Side-chain choices in a nanobody against ribosome-binding factor A

The starting design is a nanobody that sits across two helical stretches of ribosome-binding factor A from Nitrospirota, with its CDR3 loop reaching a neighbouring strand. Every structure and binding outcome here comes from computation, and nothing has been measured.

Target: MHPFKRAQRVSGSLREDIAHVVLTKIKDPRLGFVTITDVSVAEDLKSARVFVSILKKENVEQSLKVLNSAAGFIRKEISKTLSMKVIPVLSFFEDKSMLYGSKIDKIFEKIHGDNHESTRESD

Starting nanobody: QVQLQESGGGLVQAGGSLRLSCAVSGSLFSLYALGWYRQAPGKQREFVASILPNGGTKYRDSVKGRFTISRDNAKNTVYLQMNSLKPEDTAVYYCNAINLYYRSGEPLQEYWGQGTQVTVSS

A model of the two together, with the target as the first chain:
């Protein structure tokens, strides 16, 4: 199998497993509400860049610190479900795509019960 | 597609209790943020409670201590236990699910149920 095709197949499965661990098993109160938007696995399968959207912009720096501090725990948890011999080392980055900004604010308002009208609503 | 079906609504006297259930189809339930909203006649829909995939919960202040949201990932079901009901809790209650597992460029996947009527008589 070509290394590029293997990395692409692993990226899809890895993204789902990372999302499951982050969304269901990270209970650190410093971690803001987060979504896993993309995973880029290196061709040698030894490292992966994990892109996240984090609700409430004031939480971004702290949430990335929590996620990167938990990278070893997350890697250990996903090793239980992957059939790979080598589990990539994970690094977490903010997904700075502006396409998610207004959508993320709407999710935040719904989940946290904020009744204030948002001045940032663009839809 | 993902379908949400509420049940458990009805007529109850003030001080009574009801338990709402919402069955959610699909294999990604464990990755949904789940919530309950309500809408009384002539009013805007308002947040009641939410529960995240990791179990974290939030409540509208007026229901704290009386309502409890919970989820059962094995049954793909979210619940709202409503105790000490008051006439002002009368509304149609809607289940909401937001898929937190989405890719860059995908539209937000948000789903609503049809609602279940809760009526609290004095």
């Amino acid at each position: 199998m070509h290394p590029f095709k293997r990395a692409q197949r692993v990226s899809g499965s890895l993204r789902e497993d990372i999302a499951h661990v982050v969304l269901t098993k990270i209970k650190d109160p410093r971690l803001g509400f987060v979504t896993i938007t993309d995973v880029s696995v290196a061709e040698d399968l030894k490292s992966a860049r994990v892109f996240v959207s984090i609700l409430k912009k004031e939480n971004v720096e702290q949430s990335l610190k929590v996620l990167n501090s938990a990278a070893g725990f997350i890697r250990k948890e996903i090793s239980k479900t992957l059939s790979m011999k080598v589990i990539p080392v994970l690094s977490f980055f903010e997904d700075k795509s502006m396409l998610y900004g207004s959508k993320i604010d709407k999710i935040f308002e719904k989940i946290h019960g904020d009744n204030h009208e948002s001045t940032r609503e663009s839809d | 597609q993902v379908q949400l079906q509420e049940s458990g609504g009805g007529l109850v006297q003030a001080g009574g209790s009801l338990r709402l259930s919402c069955a959610v189809s699909g294999s990604l339930f464990s990755l949904y943020a789940l919530g309950w909203y309500r809408q009384a006649p002539g009013k805007q829909r308002e947040f009641v409670a939410s529960i995240l995939p990791n179990g974290g919960t939030k409540y509208r202040d007026s229901v704290k201590g009386r309502f409890t949201i919970s989820r059962d990932n094995a049954k793909n079901t979210v619940y709202l236990q409503m105790n000490s009901l008051k006439p002002e809790d009368t509304a149609v209650y809607y289940c909401n699910a937001i898929n937190l597992y989405y890719r860059s460029g995908e539209p937000l996947q948000e789903y609503w149920g049809q609602g279940t009527q809760v009526t609290v008589s004095s």

Residues are numbered sequentially along each chain. The binder's Leu31, Pro53 and Asn54 meet the target helix carrying His20, Leu23 and Thr24. Its Phe47, Ile98 and Leu108 rest on the helix carrying Ile107 and Ile111, while its Leu100 and Tyr102 touch the strand at Thr35.

Would a variant with L28R and S104N outcompete the starting design? Plausibly yes, according to the prediction, and both changes are kept. In CDR1, Leu28 only grazes the target's Glu16, whereas the positively charged Arg28 forms a salt bridge with it. In CDR3, Asn104 still lies against the target's Tyr100 but loses serine's backbone hydrogen bonds to Thr37 and Tyr100. The salt bridge may help, though neither change is tested alone.

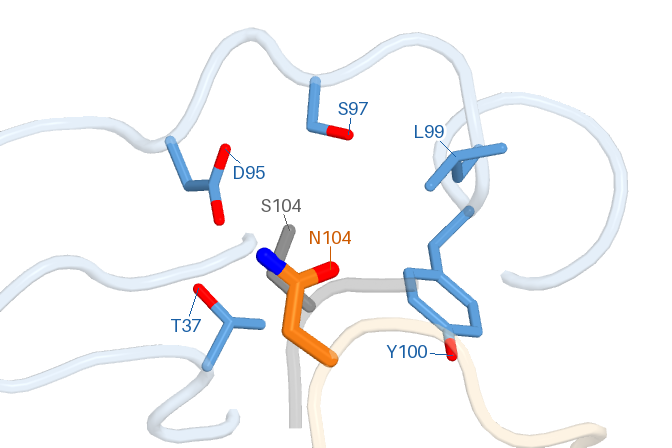
S104N near the target's Thr37, Asp95, Ser97 and Tyr100, with the old side chain gray, the new one orange and target residues blue. The close-ups each come from a single predicted structure, whose polar contacts are dashed; the description keeps to bonds found in a majority of the models.

Does G56R strengthen the binder's hold? No, predicted binding stays roughly where it was, and the change is not kept. Neither glycine nor arginine makes a lasting target contact from this CDR2 position, so the added charge appears to go unused.

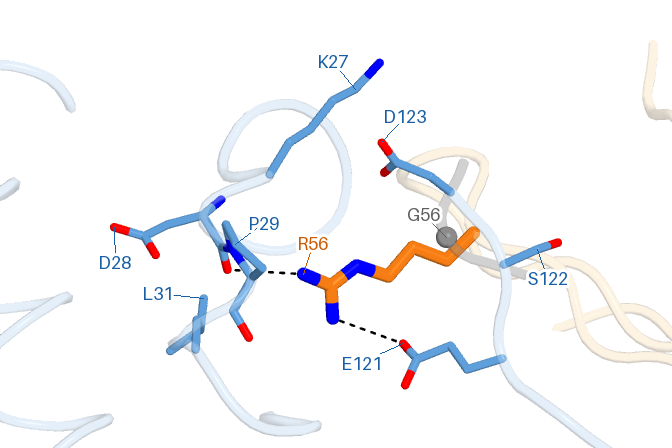
G56R with the target's Asp28, Pro29, Leu31 and Asp123.

Compared with the best design so far, does L108Y improve binding? No, predicted binding declines. Leu108 in CDR3 nestles against the target's Ile107 and Phe108, while the tyrosine variant cannot be placed reliably. A rigid ring with a polar tip may fit this hydrophobic patch less well.

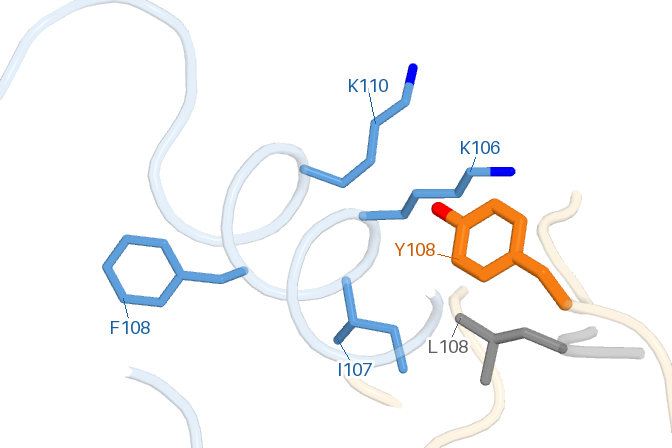
L108Y beside the target's Ile107, Phe108 and Lys110.

What do S30T and Y101W do to affinity? They lower it sharply in the prediction. Ser30 in CDR1 skims the target's His20 and Thr24, and Tyr101 in CDR3 lies against Arg15, Glu16 and Ala19. Both replacements add bulk beside the same helix, so crowding is possible, but without a dependable model of the complex the cause stays open.

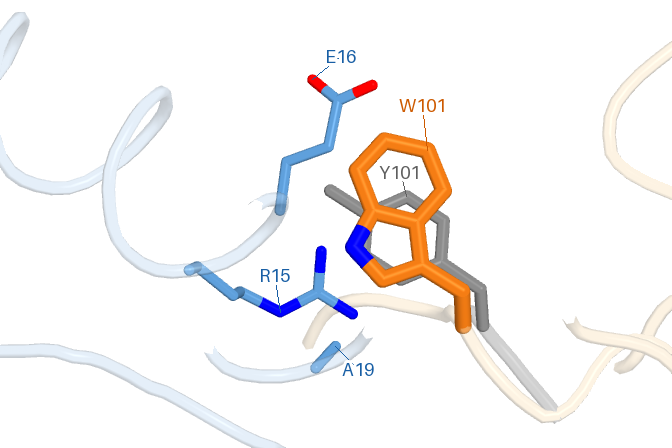
Y101W beside the target's Arg15, Glu16 and Ala19.

Is the variant with R28Y and L31F an upgrade or a downgrade? It is a predicted upgrade, and both changes carry forward. Tyr28 gives up the salt bridge to the target's Glu16 and finds no stable partner. Phe31 keeps leucine's contacts with the target's His20 and Leu23 and extends to Glu16 and Ala19. Broader coverage of the helix may contribute, as may a new salt bridge from the binder's Arg103 to the target's Asp38.

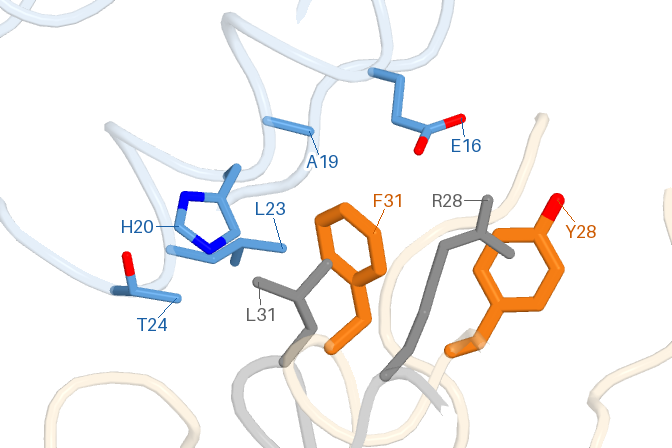
L31F and R28Y along the target's Glu16, Ala19, His20 and Leu23.

True or false: S50R and L100D together change binding very little? False; predicted binding deteriorates badly. Ser50 in CDR2 hydrogen-bonds to the backbone of the target's Lys110, and Leu100 leans on the target's Phe33. The variant has no trustworthy placement. Arginine may be too large for serine's space, and aspartate would put a charge against a hydrophobic ring, so either could be responsible.

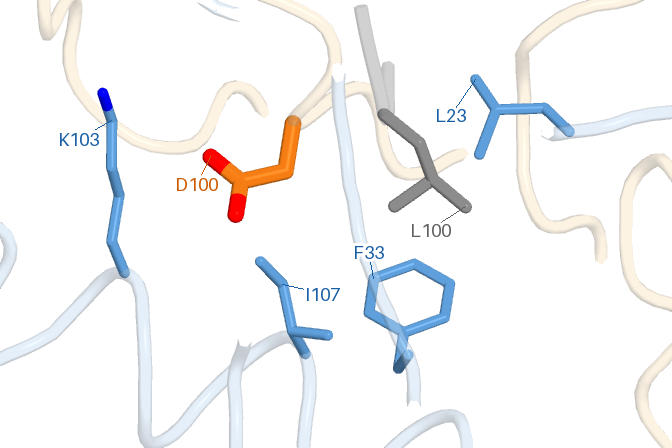
L100D laid onto the earlier design's pose, near the target's Leu23, Phe33 and Ile107.

Would the variant with R103T and N104G outcompete the best design so far? No, it is predicted to lose. In CDR3, Arg103 pairs with the target's Asp38, though it also sits near the like-charged Arg15, and Asn104 hydrogen-bonds to Asp95 and Ser97. Thr103 merely brushes the target's Arg15, Gly104 holds nothing, and the binder shifts. The lost polar bonds probably outweigh any relief from repulsion.

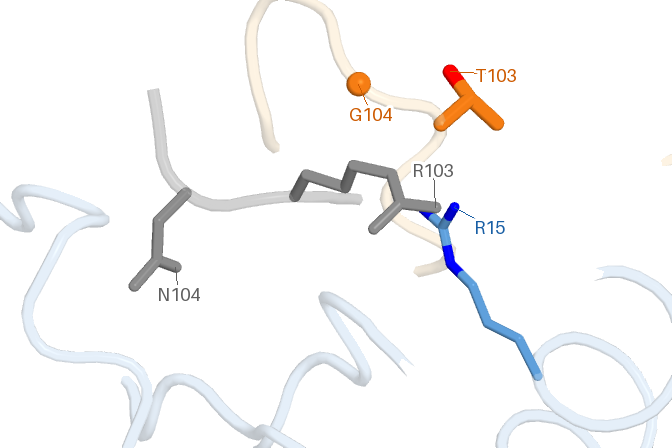
N104G and R103T near the target's Arg15, with the old binder laid onto the new pose.

Does N54D strengthen the binder's hold? No, predicted binding gets much weaker, and no convincing pose emerges. Asn54 in CDR2 rests on the target's Thr24 and shares a backbone hydrogen bond with Leu23. Aspartate is similar in size, which suggests that its negative charge, or its lack of a side-chain hydrogen-bond donor, is the problem.

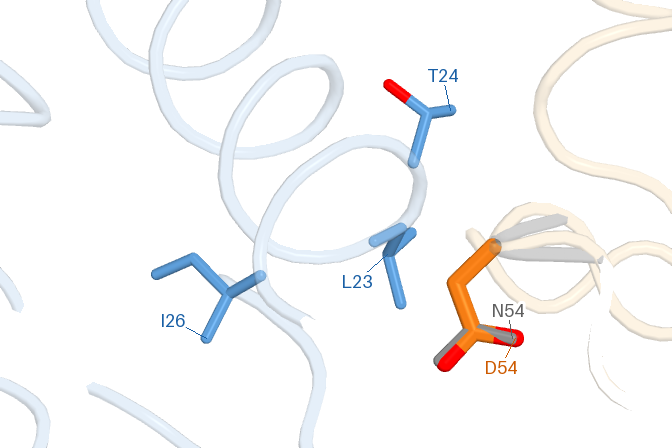
N54D laid onto the earlier design's pose, beside the target's Leu23, Thr24 and Ile26.

On the present background, does G56R improve binding? No, predicted binding declines steeply. Where glycine makes no contact, Arg56 now bonds to the backbone of the target's Asp28 and Leu31 and forms a salt bridge with Asp123. However, the binder shifts, and CDR3 loses hydrogen bonds to the target's Glu16, Thr35 and Thr37. The new contacts seem to come at the expense of more useful ones.

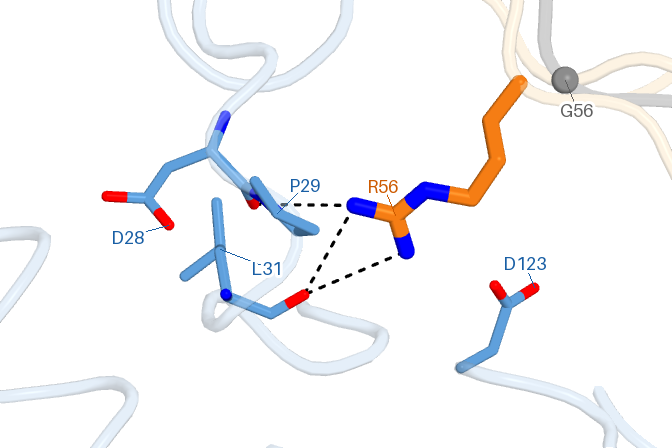
G56R with the target's Asp28, Pro29, Leu31 and Asp123.

What does K58F do to affinity? It raises predicted affinity, and this variant becomes the best design so far. Lys58 in CDR2 hardly reaches the target's Ile111, whereas Phe58 settles against Phe108, Ile111 and His112. An aromatic ring likely suits this largely nonpolar surface better than a charged chain does. The binder's Tyr28 and Ser30 also gain hydrogen bonds to the target's Glu16 and His20, respectively.

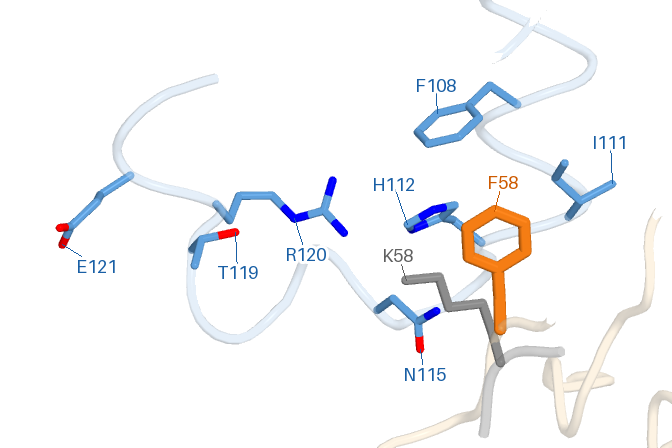
K58F beside the target's Phe108, Ile111 and His112.

Is the variant with G56R and R103H an upgrade or a downgrade? It is a large predicted downgrade. Arg56 only grazes the target's Leu31. Arg103, by now in faint contact with the target's Thr37 and Lys103, gives way to a histidine that hydrogen-bonds to Arg15. Meanwhile the binder's Tyr28 loses the target's Glu16, and its Phe31 loses Leu23. A loosened CDR1 may explain the drop, but it cannot be assigned to one change.

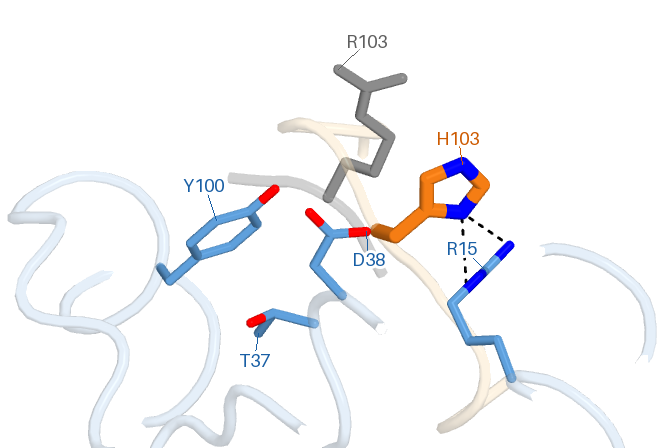
R103H among the target's Arg15, Thr37, Asp38 and Tyr100.

True or false: L52F and Y102T together change binding very little? False; modelled binding deteriorates greatly, and the binder moves. Phe52 in CDR2 touches the target's Phe33, as leucine does. Tyr102 bonds to the target's Thr35 and Ile36 and packs against Thr37, Lys103 and Ile107, whereas Thr102 makes only glancing contacts. Threonine looks too short to bridge strand and helix, though the phenylalanine may also cost something.

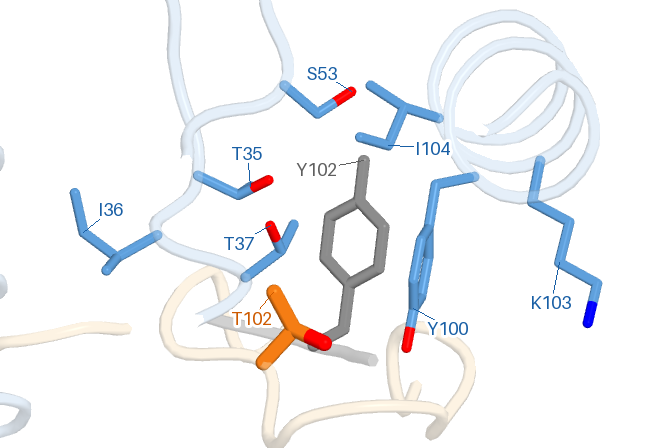
Y102T near the target's Thr35, Ile36, Thr37 and Lys103.

Would the variant with G56R and I98V outcompete the best design so far? No, it is expected to lose by a wide margin. Arg56 finds no lasting partner, and the shorter Val98 in CDR3 keeps the target's Ile107 but loses Lys110. The binder shifts, breaking CDR1's bonds to the target's Glu16 and His20. Since G56R has fared badly alone, valine's share is unclear.

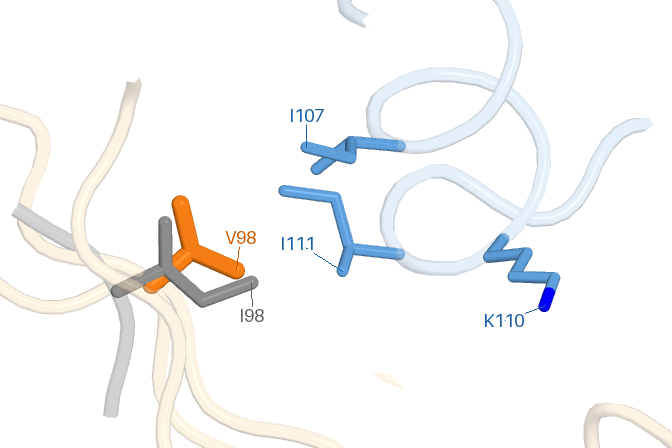
I98V beside the target's Ile107, Lys110 and Ile111.

Does L52F alone strengthen the binder's hold? No, predicted binding gets far weaker, and the variant cannot be positioned with confidence. Leu52 rests against the target's Phe33, in a space that apparently suits a branched side chain better than a larger, flat ring.

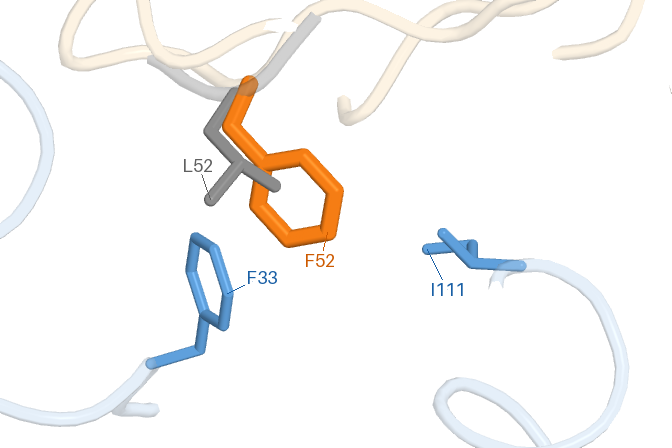
L52F beside the target's Phe33 and Ile111.

Compared with the best design so far, do L52F and R103H together improve binding? No, predicted binding declines heavily. Phe52 adds the target's Leu55 and Ile111 to its contact with Phe33, and His103 engages Arg15 and Tyr100 where arginine made only light contacts. Yet the binder is displaced, and its Ser30 loses the target's His20. The ring may gain its extra contacts only by unseating the rest.

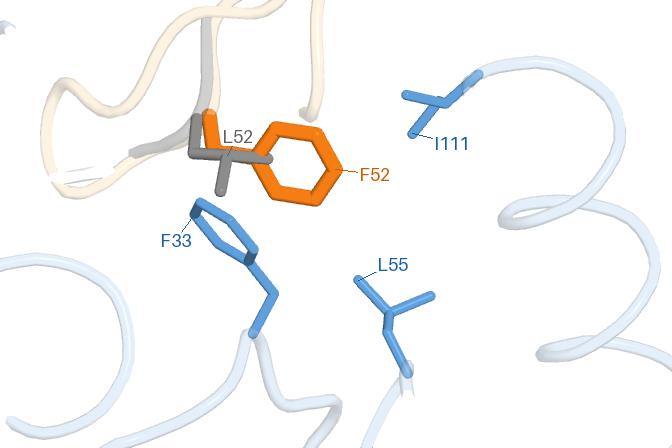
L52F with the target's Phe33, Leu55 and Ile111.

What do Y28I and S30R do to affinity? They lower predicted affinity substantially. Ile28 loses tyrosine's hydrogen bond and packing with the target's Glu16. Arg30 forms a salt bridge to that glutamate and retains serine's contacts with His20, but the binder's Phe47 and Phe58 lose the target's Ile111 and Phe108, respectively. The salt bridge apparently cannot repay the lost packing.

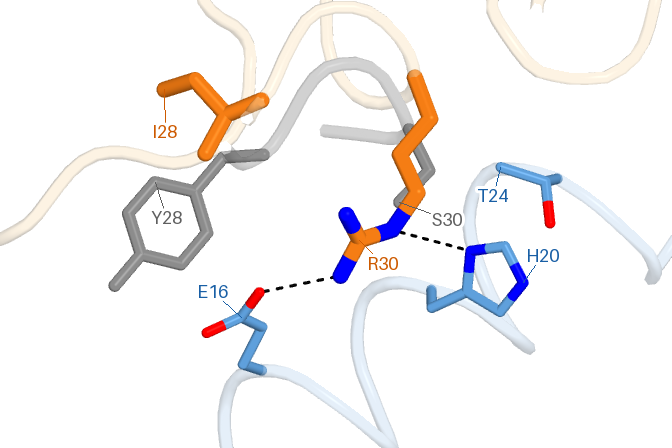
S30R and Y28I beside the target's Glu16, His20 and Thr24.

Is the variant with N54D and R103H an upgrade or a downgrade? It is a severe predicted downgrade, with no reliable pose. Asn54 here also hydrogen-bonds to the backbone of the target's Ile26, a bond aspartate may be unable to make. Arg103 has little contact to lose, and the earlier result for N54D alone suggests that aspartate could account for the drop.

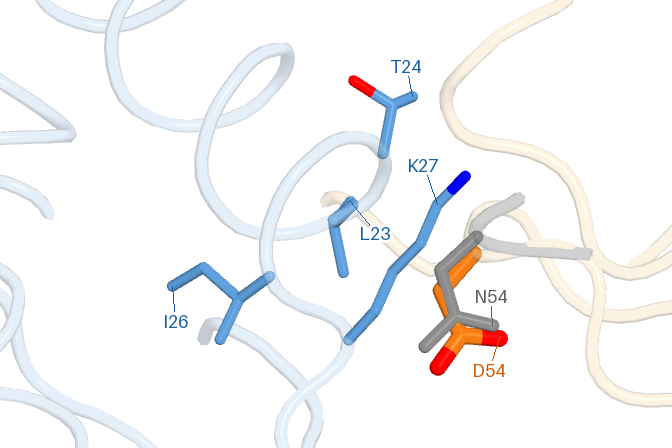
N54D laid onto the earlier design's pose, near the target's Leu23, Thr24, Ile26 and Lys27.

True or false: G56R and Y102T together change binding very little? False; predicted binding deteriorates markedly. Arg56 skims the target's Pro29 and Leu31. Thr102 bonds to the backbone of the target's Ile36 but lacks tyrosine's packing across strand and helix, and the binder shifts. That packing probably matters, although Y102T is never tested alone.

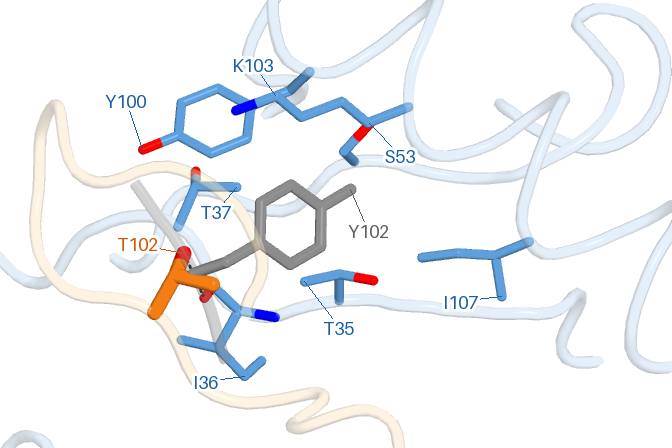
Y102T with the target's Thr35, Ile36, Thr37, Lys103 and Ile107.

The best design overall carries L28Y, L31F, K58F and S104N relative to the start. It is predicted to bind far better than the starting design, with moderate confidence in the modelled interface.

Final nanobody: QVQLQESGGGLVQAGGSLRLSCAVSGSYFSFYALGWYRQAPGKQREFVASILPNGGTFYRDSVKGRFTISRDNAKNTVYLQMNSLKPEDTAVYYCNAINLYYRNGEPLQEYWGQGTQVTVSS

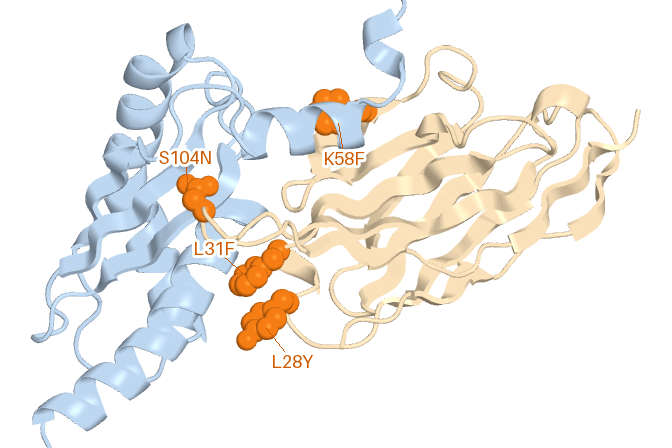
The whole final complex, with the target pale blue, the binder pale orange and side chains that differ from the start as orange spheres.

The predictions favor a binder that covers both helices while holding the strand between them. The clearest gain is phenylalanine at binder position 58, against the target's Phe108, Ile111 and His112. On the other helix, the favored design spreads Phe31 from the target's Glu16 to Leu23, with Tyr28 and Ser30 supplying hydrogen bonds. It keeps leucines at 52 and 108 for hydrophobic patches, and neutral Asn54 beside the target's Thr24 and Ile26. Evidence from paired changes also supports the binder's Leu100 against Phe33, Tyr102 across the strand, and Asn104 near Asp95 and Ser97.

The predictions disfavor larger rings at binder positions 52 and 108, aspartate at 54, and arginine at 56, which is neutral at best. They give little reason to pursue a new salt bridge or extra contact that disturbs how the rest of the binder sits.